# Reading a Nanobody Interface on a Bacteroidota NUDIX Domain

## The sequences and the site

The target is a NUDIX domain-containing protein from Bacteroidota, possibly one domain of a longer chain. The binder is a nanobody of 120 residues, and both chains are numbered sequentially, so the numbers do not follow an antibody scheme.

Target sequence: MKYIDCVGLIVVENRELMLAFSKNKNAWYLPGGKVDAGETPLQAMQREIREELNMDLPADSLHWYYHITAPAFGENNVEMRQNCFLHQLRQTPQPSAEIGAVRFFSLETYRKEQHQVRGVLLAFEKLQQDGLVD

Starting nanobody: QVQLQESGGGLVQAGGSLRLSCAASGSDFFVIKDGWYRQAPGKQRELLASILYDGTTYYADSVKDRFTISRDNAKNTVYLQINSLKPEDTAVYYCNSLRTSEEPYKPDYWGQGTQVTVSS

Structure prediction before any mutation:
């Protein structure tokens, strides 16, 4: 069993969760990625969002929210360990690199997608428990 | 660790109003959601109103036109204005706060409650 340390961004608007479409994985994910050697999770969150969505997120705009452990989508014997940060948008995201789109989902609309990533389903569960989404 | 303290309850005549306050103290954590609940004897605890970090509010249908939730971030205090009170509103009123970074598994914090009694 291999483990990867990751970060994920939680943006909720109008009771819907913002997800990013990975062109390589053909699936919707929390915006984010792996924590590089020598980075803190906060630094990784800032770097990933700059790379993927062309936003510079101040540290005081990122609030640790939840930790998700789930099988990595599309990989065998890999477990993702993901620190998730709550954020309120101050800019319009601009998808770039491997990200093809950004969209807000309810759990109902997410379940209609071709692929559901386990980590995203766990994020929806926590958000439902907290009353942030339906 | 966060401690929540409700105040502003008491005895009031039907048709009256009260302003409940919930002051938070302890560690300085980001507020995700604040809420007000009540529980009458022999009944389940009922969500009345909540306010999210983005200002979005929710109200239960039973109180929608009479209760107003608000938050003063500078005072770390959430309020519930309760108007046009009826004897049926008699209950212990609790505040609840969901905050970041206290503990990975700690979902929320609760106050000890403040009694509201509405006489006919």

Every structure and every verdict on binding below is computed by a model; none has been measured.

In the starting model, all three binding loops of the nanobody reach the target. From CDR1, Phe30 rests on the target's His63 and Leu86, Ile32 sits among Tyr65, Leu86 and Leu132, and the Lys33 side chain hydrogen-bonds to the backbone of Asp130. From CDR2, Leu52 meets Leu132 while Tyr53 covers Leu86 and Gln88. From CDR3, Leu98 lies against Asp130 and Thr100 against His63 and Trp64. The target surface is thus a mix of greasy and aromatic side chains with exposed backbone, and it has charged neighbours: Arg15, Lys126 and Asp134.

The starting nanobody is the first baseline. A mutant replaces it only when it is predicted to do better.

## CDR3 beside His63 and Trp64

What happens when a small polar residue becomes a greasy, branched one? The mutation is serine 101 to isoleucine, in CDR3. In the baseline, Ser101 makes only slight contact with the target's Trp64.

Result: The mutant is expected to be a weaker binder, and the baseline stands. The model gives no reliable placement for it, so its contacts cannot be read. One inference is that the added bulk is poorly accommodated here.

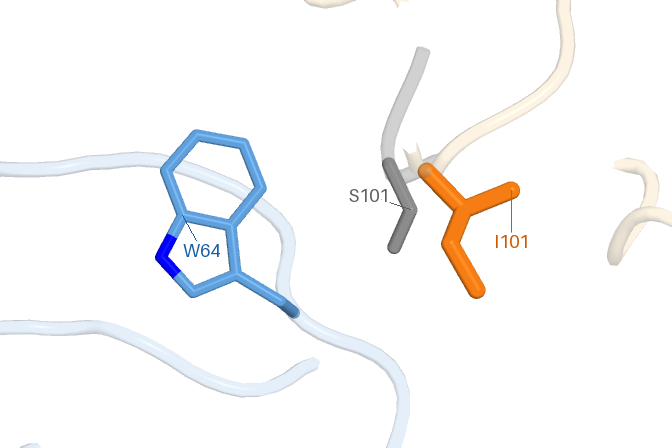
Close-up of serine 101 to isoleucine, with the old side chain gray, the new one orange and the target's Trp64 blue. The close-ups each come from a single predicted structure, whose polar contacts are dashed; the description keeps to bonds found in a majority of the models.

Would an aromatic ring at the same position make more of Trp64? The mutation is serine 101 to tyrosine, and it again replaces a side chain that only grazes that tryptophan.

Result: This mutation is predicted to destabilize the complex, so the baseline is unchanged. Once more the predicted placement is too uncertain to interpret. Tyrosine is also much larger than serine, so bulk remains a plausible, unproven reason.

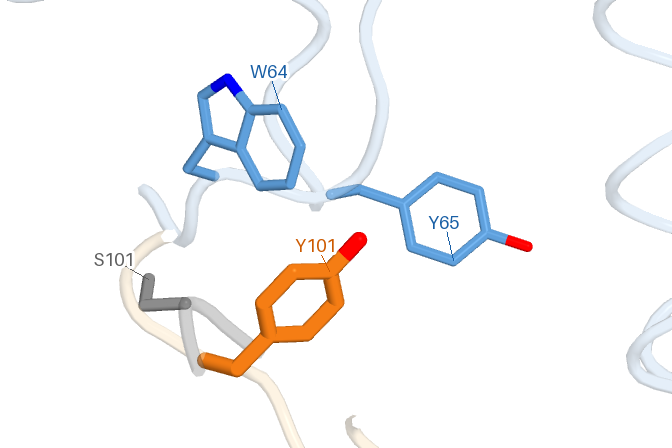
Close-up of serine 101 to tyrosine, with the target's Trp64 and Tyr65 drawn.

Next door, does a greasier side chain suit the aromatic patch? The mutation is threonine 100 to leucine. Thr100 lies against the target's His63 and Trp64.

Result: A weaker binder is expected, and the baseline keeps its threonine. No trustworthy pose is available to show what leucine touches. Leucine is larger than threonine and lacks its hydroxyl, and either difference might matter.

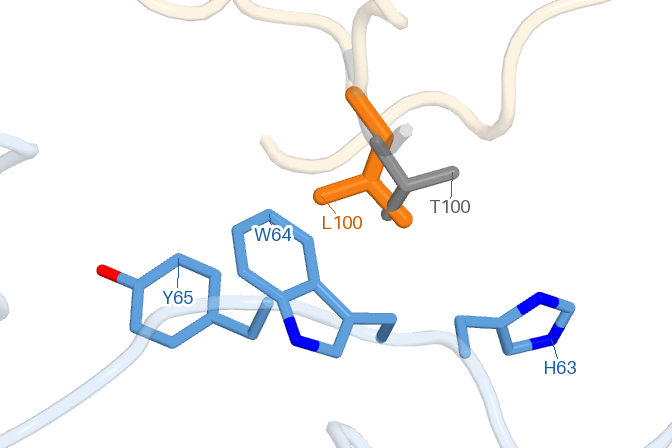
Close-up of threonine 100 to leucine, with the target's His63, Trp64 and Tyr65 drawn.

## CDR2 beside Leu132

How much does the shape of a greasy side chain matter? The mutation is leucine 52 to valine, in CDR2. Leu52 rests on the target's Leu132.

Result: The mutant is predicted to stabilize the complex and becomes the baseline. Val52 still rests on Leu132, so the greasy pairing is kept, but the listed contacts do not explain the gain.

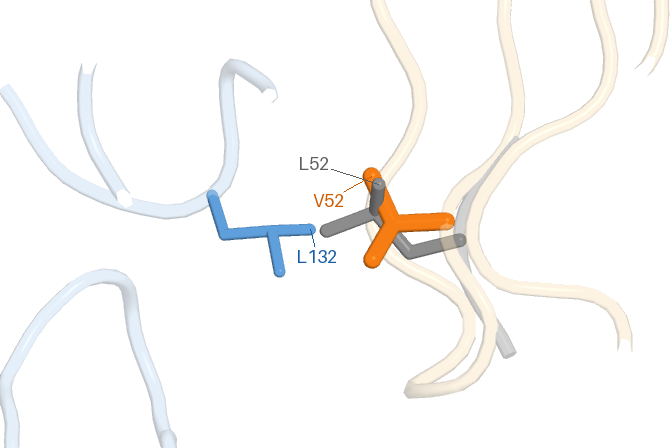
Close-up of leucine 52 to valine, with the target's Leu132 drawn.

What does a positive charge do at the far end of CDR2? The mutation is tyrosine 58 to lysine. Tyr58 has no steady contact with the target, whose Arg15 and Asp134 both lie nearby.

Result: The mutant is expected to be a stronger binder, and it is the new baseline. Lys58 forms a salt bridge with Asp134, although it also sits near the like-charged Arg15. Elsewhere, the side chains of Tyr53 and Asp54 gain hydrogen bonds to the backbones of Val12 and Asn14, while Val52 and Tyr53 lose their contact with Leu132. The attraction to Asp134 probably outweighs the repulsion from Arg15.

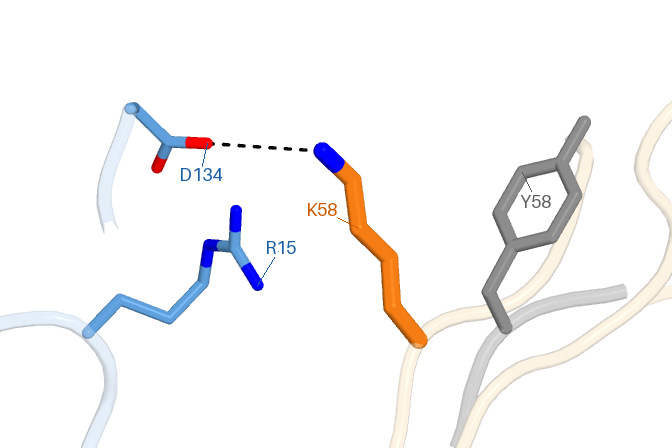
Close-up of tyrosine 58 to lysine, with the target's Arg15 and Asp134 drawn.

## CDR3 beside Tyr65 and Lys126

Can a residue at the end of CDR3 be brought into play by removing its charge? The mutation is lysine 106 to glutamine. Lys106 has no steady contact with the target.

Result: The mutation is predicted to stabilize the complex, and the mutant is carried forward as the baseline. The Gln106 side chain hydrogen-bonds to the backbone of Tyr65 and also lies against that residue. In CDR2, Tyr53 gains a hydrogen bond to the backbone of His87, and Thr56 gains one to Asn14. A neutral, polar side chain seems well matched to the exposed backbone at Tyr65.

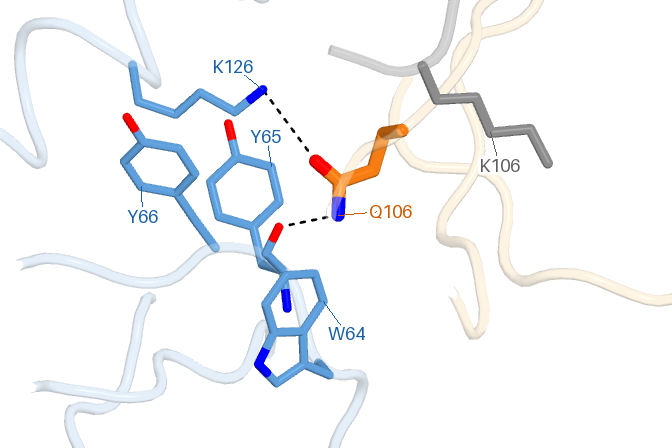
Close-up of lysine 106 to glutamine, the old binder laid onto the new pose, with the target's Trp64, Tyr65, Tyr66 and Lys126 drawn.

Does position 101 respond differently to a small, charged side chain? The mutation is serine 101 to aspartate. The serine still offers only a slight touch to Trp64.

Result: The mutant is expected to bind about as well as the baseline, which is kept. Asp101 has no steady contact with the target. Giving up so marginal a touch probably costs little.

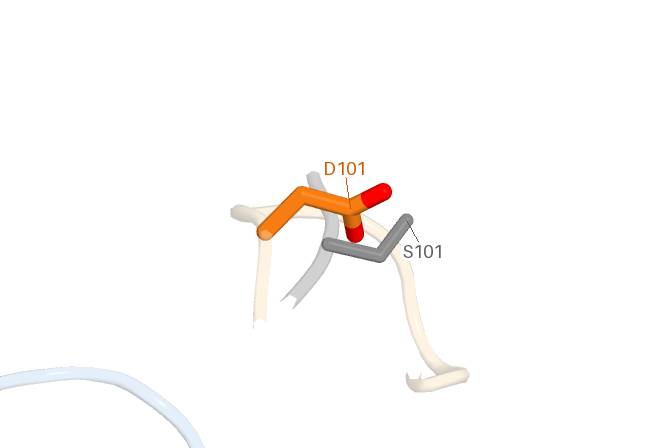
Close-up of serine 101 to aspartate; no target residue is close enough to be drawn.

At position 106, can a large aromatic ring replace an amide? The mutation is glutamine 106 to tryptophan. Gln106 hydrogen-bonds to the backbone of Tyr65 and lies against it.

Result: A weaker binder is expected, so glutamine stays in the baseline. Trp106 still covers Tyr65, but the hydrogen bond to its backbone is gone. Losing that bond is the likeliest cost.

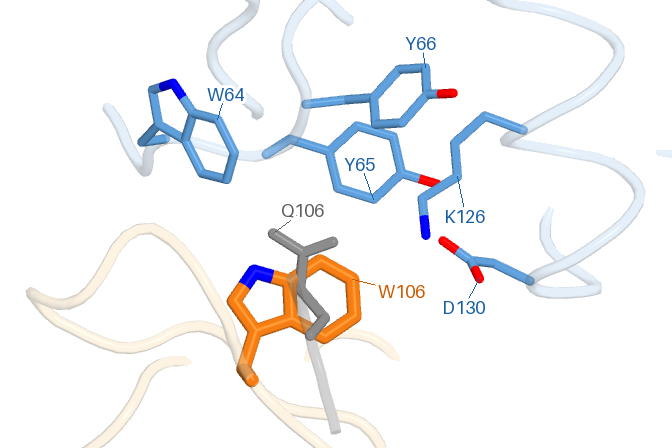
Close-up of glutamine 106 to tryptophan, with the target's Trp64, Tyr65, Tyr66, Lys126 and Asp130 drawn.

## CDR2 and CDR1 around Asp130 and Leu132

What if the greasy residue at position 52 becomes long and charged? The mutation is valine 52 to arginine. Val52 rests on Leu132 in the current baseline.

Result: The mutant is predicted to destabilize the complex badly, and the baseline stands. Arg52 keeps the contact with Leu132 and even hydrogen-bonds to its backbone, but its charge lies near the target's Arg15. Ile32 loses Leu86, and Tyr53 loses its hydrogen bonds to the backbones of Val12 and His87. Repulsion from Arg15, with no acidic partner to offset it, is a reasonable suspect.

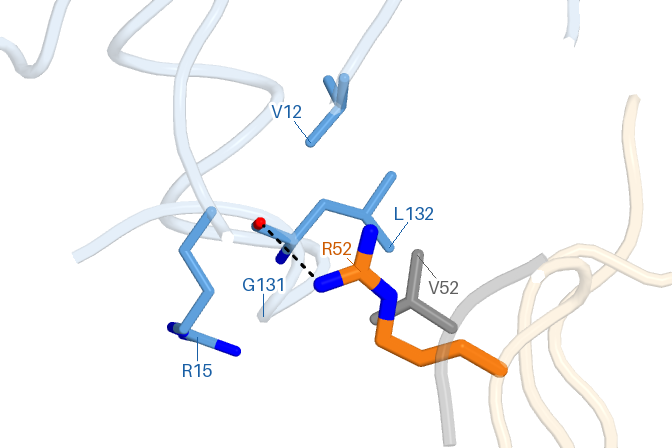
Close-up of valine 52 to arginine, with the target's Val12, Arg15, Gly131 and Leu132 drawn.

And if position 52 stays greasy but grows slightly? The mutation is valine 52 to isoleucine, again replacing a side chain that sits on Leu132.

Result: This mutant is expected to be a stronger binder and becomes the baseline. Ile52 holds the contact with Leu132, and Thr56 now touches Arg15. Extra greasy surface may help, but size alone cannot be the rule, since valine is predicted to do better than the original leucine.

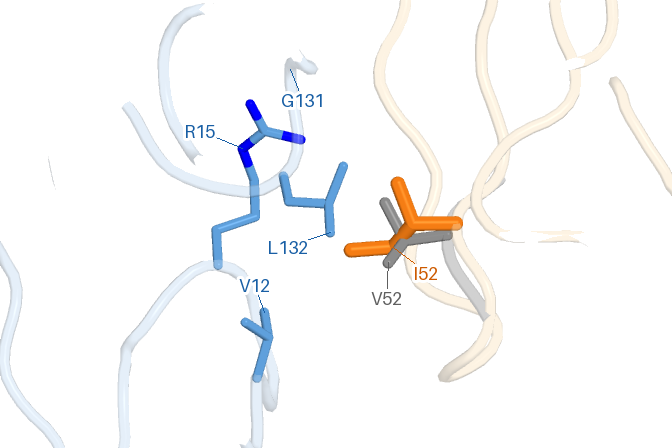
Close-up of valine 52 to isoleucine, with the target's Val12, Arg15, Gly131 and Leu132 drawn.

In CDR1, does it matter which positively charged residue is used? The mutation is lysine 33 to arginine. The Lys33 side chain hydrogen-bonds to the backbone of Asp130.

Result: The mutation is predicted to stabilize the complex, and arginine enters the baseline. Arg33 makes the same kind of hydrogen bond to the same backbone. Charge and bonding are both preserved, so the contacts leave the improvement unexplained.

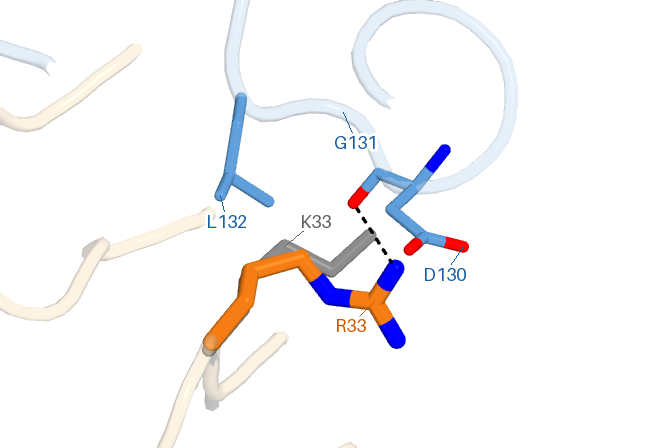
Close-up of lysine 33 to arginine, with the target's Asp130, Gly131 and Leu132 drawn.

## CDR3 and CDR2 at the edges of the site

Is position 105 in CDR3 sensitive to change? The mutation is tyrosine 105 to histidine. Tyr105 has no steady contact with the target.

Result: No real change in binding is expected, and the baseline is retained. His105 also lacks a steady contact, which fits a position that plays little direct part in the interface.

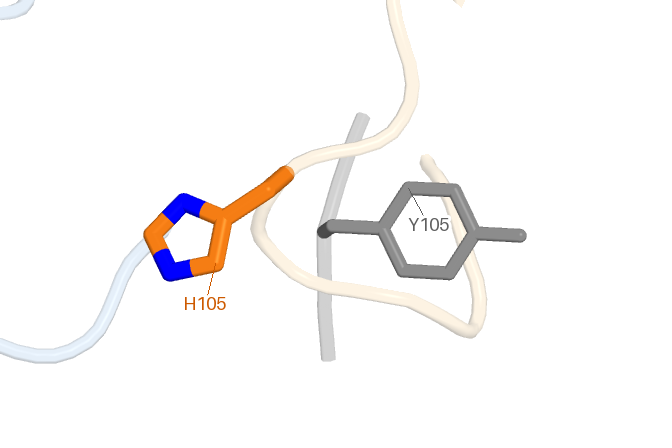
Close-up of tyrosine 105 to histidine, the old binder laid onto the new pose; no target residue is close enough to be drawn.

Can a ring take over from an acid in CDR2? The mutation is aspartate 54 to histidine. The Asp54 side chain hydrogen-bonds to the backbone of Asn14.

Result: A much weaker binder is expected, and the baseline keeps aspartate. His54 hydrogen-bonds to the backbone of Val12 and rests on Gln88, but the neighbouring Tyr53 loses its own contacts with both residues. The bulk of the new ring, crowding Tyr53, may be part of the trouble.

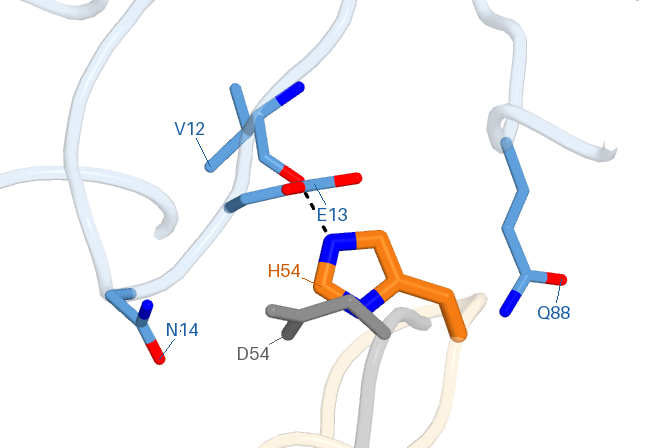
Close-up of aspartate 54 to histidine, with the target's Val12, Glu13, Asn14 and Gln88 drawn.

What do three mutations do together? They are aspartate 54 to threonine in CDR2, and proline 104 to tyrosine and proline 107 to tyrosine in CDR3. Asp54 hydrogen-bonds to the backbone of Asn14, Pro104 only skims Trp64, and Pro107 has no steady contact.

Result: The combined mutant is predicted to stabilize the complex and is the new baseline. Thr54 rests on Gln88, Tyr104 lies firmly against Trp64, and Tyr107 still has no steady contact. Thr100 now hydrogen-bonds through its side chain to the backbone of Trp64 and lies against it. In exchange, Tyr53 loses its hydrogen bond to Val12 and its contact with Gln88, and Thr56 loses Arg15. Aromatic contact with Trp64 is an attractive explanation, but the three mutations are not separated, so none can claim the gain.

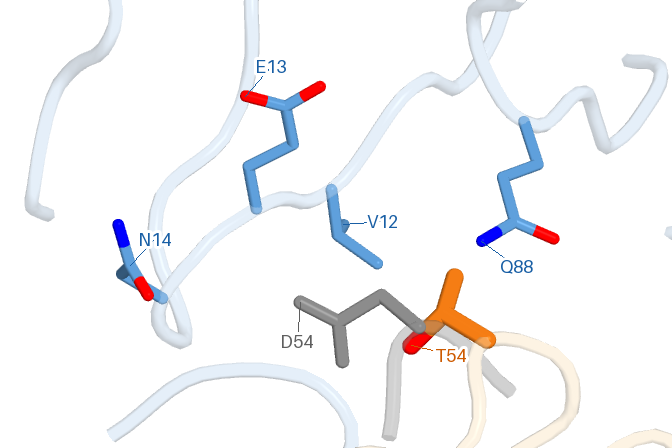
Close-up of aspartate 54 to threonine, with the target's Val12, Glu13, Asn14 and Gln88 drawn.

Back at position 52, can a branched but more polar side chain serve? The mutation is isoleucine 52 to threonine. Ile52 rests on Leu132.

Result: The mutant is expected to be a weaker binder, so isoleucine remains in the baseline. Thr52 still touches Leu132, and Phe30, Tyr53 and Thr56 pick up contacts with Leu86, Gln88 and Arg15. However, Ile32 loses Leu86 and Leu132, and Arg33 loses its hydrogen bond to the Asp130 backbone. Threonine's greater polarity probably suits Leu132 less well.

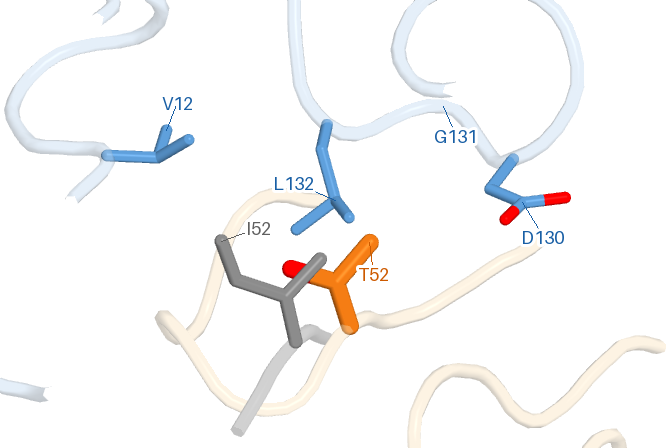
Close-up of isoleucine 52 to threonine, with the target's Val12, Asp130, Gly131 and Leu132 drawn.

Would a negative charge at position 106 exploit Lys126? The mutation is glutamine 106 to glutamate. Gln106 hydrogen-bonds to the backbone of Tyr65 and to Lys126.

Result: This mutation is predicted to destabilize the complex, and the baseline keeps glutamine. Glu106 does form a salt bridge with Lys126, but it sits near the like-charged Asp130 and loses the hydrogen bond to Tyr65. Those costs plausibly outweigh the new attraction.

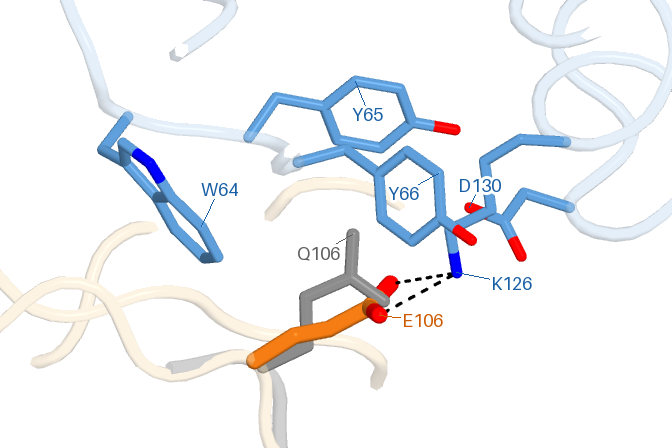
Close-up of glutamine 106 to glutamate, with the target's Trp64, Tyr65, Tyr66, Lys126 and Asp130 drawn.

## The best design and what this target wants

The overall best is the baseline that carries Arg33, Ile52, Thr54, Lys58, Tyr104, Gln106 and Tyr107. It is expected to be a much stronger binder than the starting nanobody, and the model is confident of its interface.

Best design: QVQLQESGGGLVQAGGSLRLSCAASGSDFFVIRDGWYRQAPGKQRELLASIIYTGTTKYADSVKDRFTISRDNAKNTVYLQINSLKPEDTAVYYCNSLRTSEEYYQYDYWGQGTQVTVSS

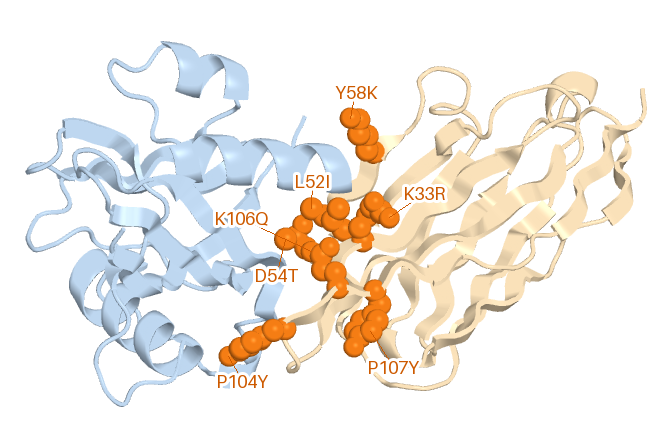
The whole final complex, target pale blue and binder pale orange, with the side chains that differ from the start as orange spheres.

The predictions favor a greasy side chain at position 52, over Leu132. Isoleucine comes out ahead of valine, and valine ahead of leucine; threonine is worse than isoleucine, and arginine is much worse than valine. Position 33 favors a positively charged side chain that hydrogen-bonds to the backbone of Asp130, with arginine ahead of lysine. Position 58 favors lysine over tyrosine, probably because lysine can pair with Asp134.

Position 106 favors a neutral, polar side chain that can reach the backbone of Tyr65: glutamine is preferred to lysine, tryptophan and glutamate. Near Trp64, threonine at position 100 is favored over leucine. Position 101 tolerates serine or aspartate but not the bulkier isoleucine or tyrosine.

Some lessons stay open. Histidine at position 54 is best avoided, while threonine there, and tyrosine at 104 and 107, are supported only as a group. Phe30, Ile32, Tyr53 and Leu98 touch the target in the final model but are never varied, so their importance is inferred from contact alone. The broad advice the predictions favor is to keep greasy contact over Leu132, meet exposed backbone with side chains that can hydrogen-bond, and check every new charge against all of its neighbours, not just the intended partner.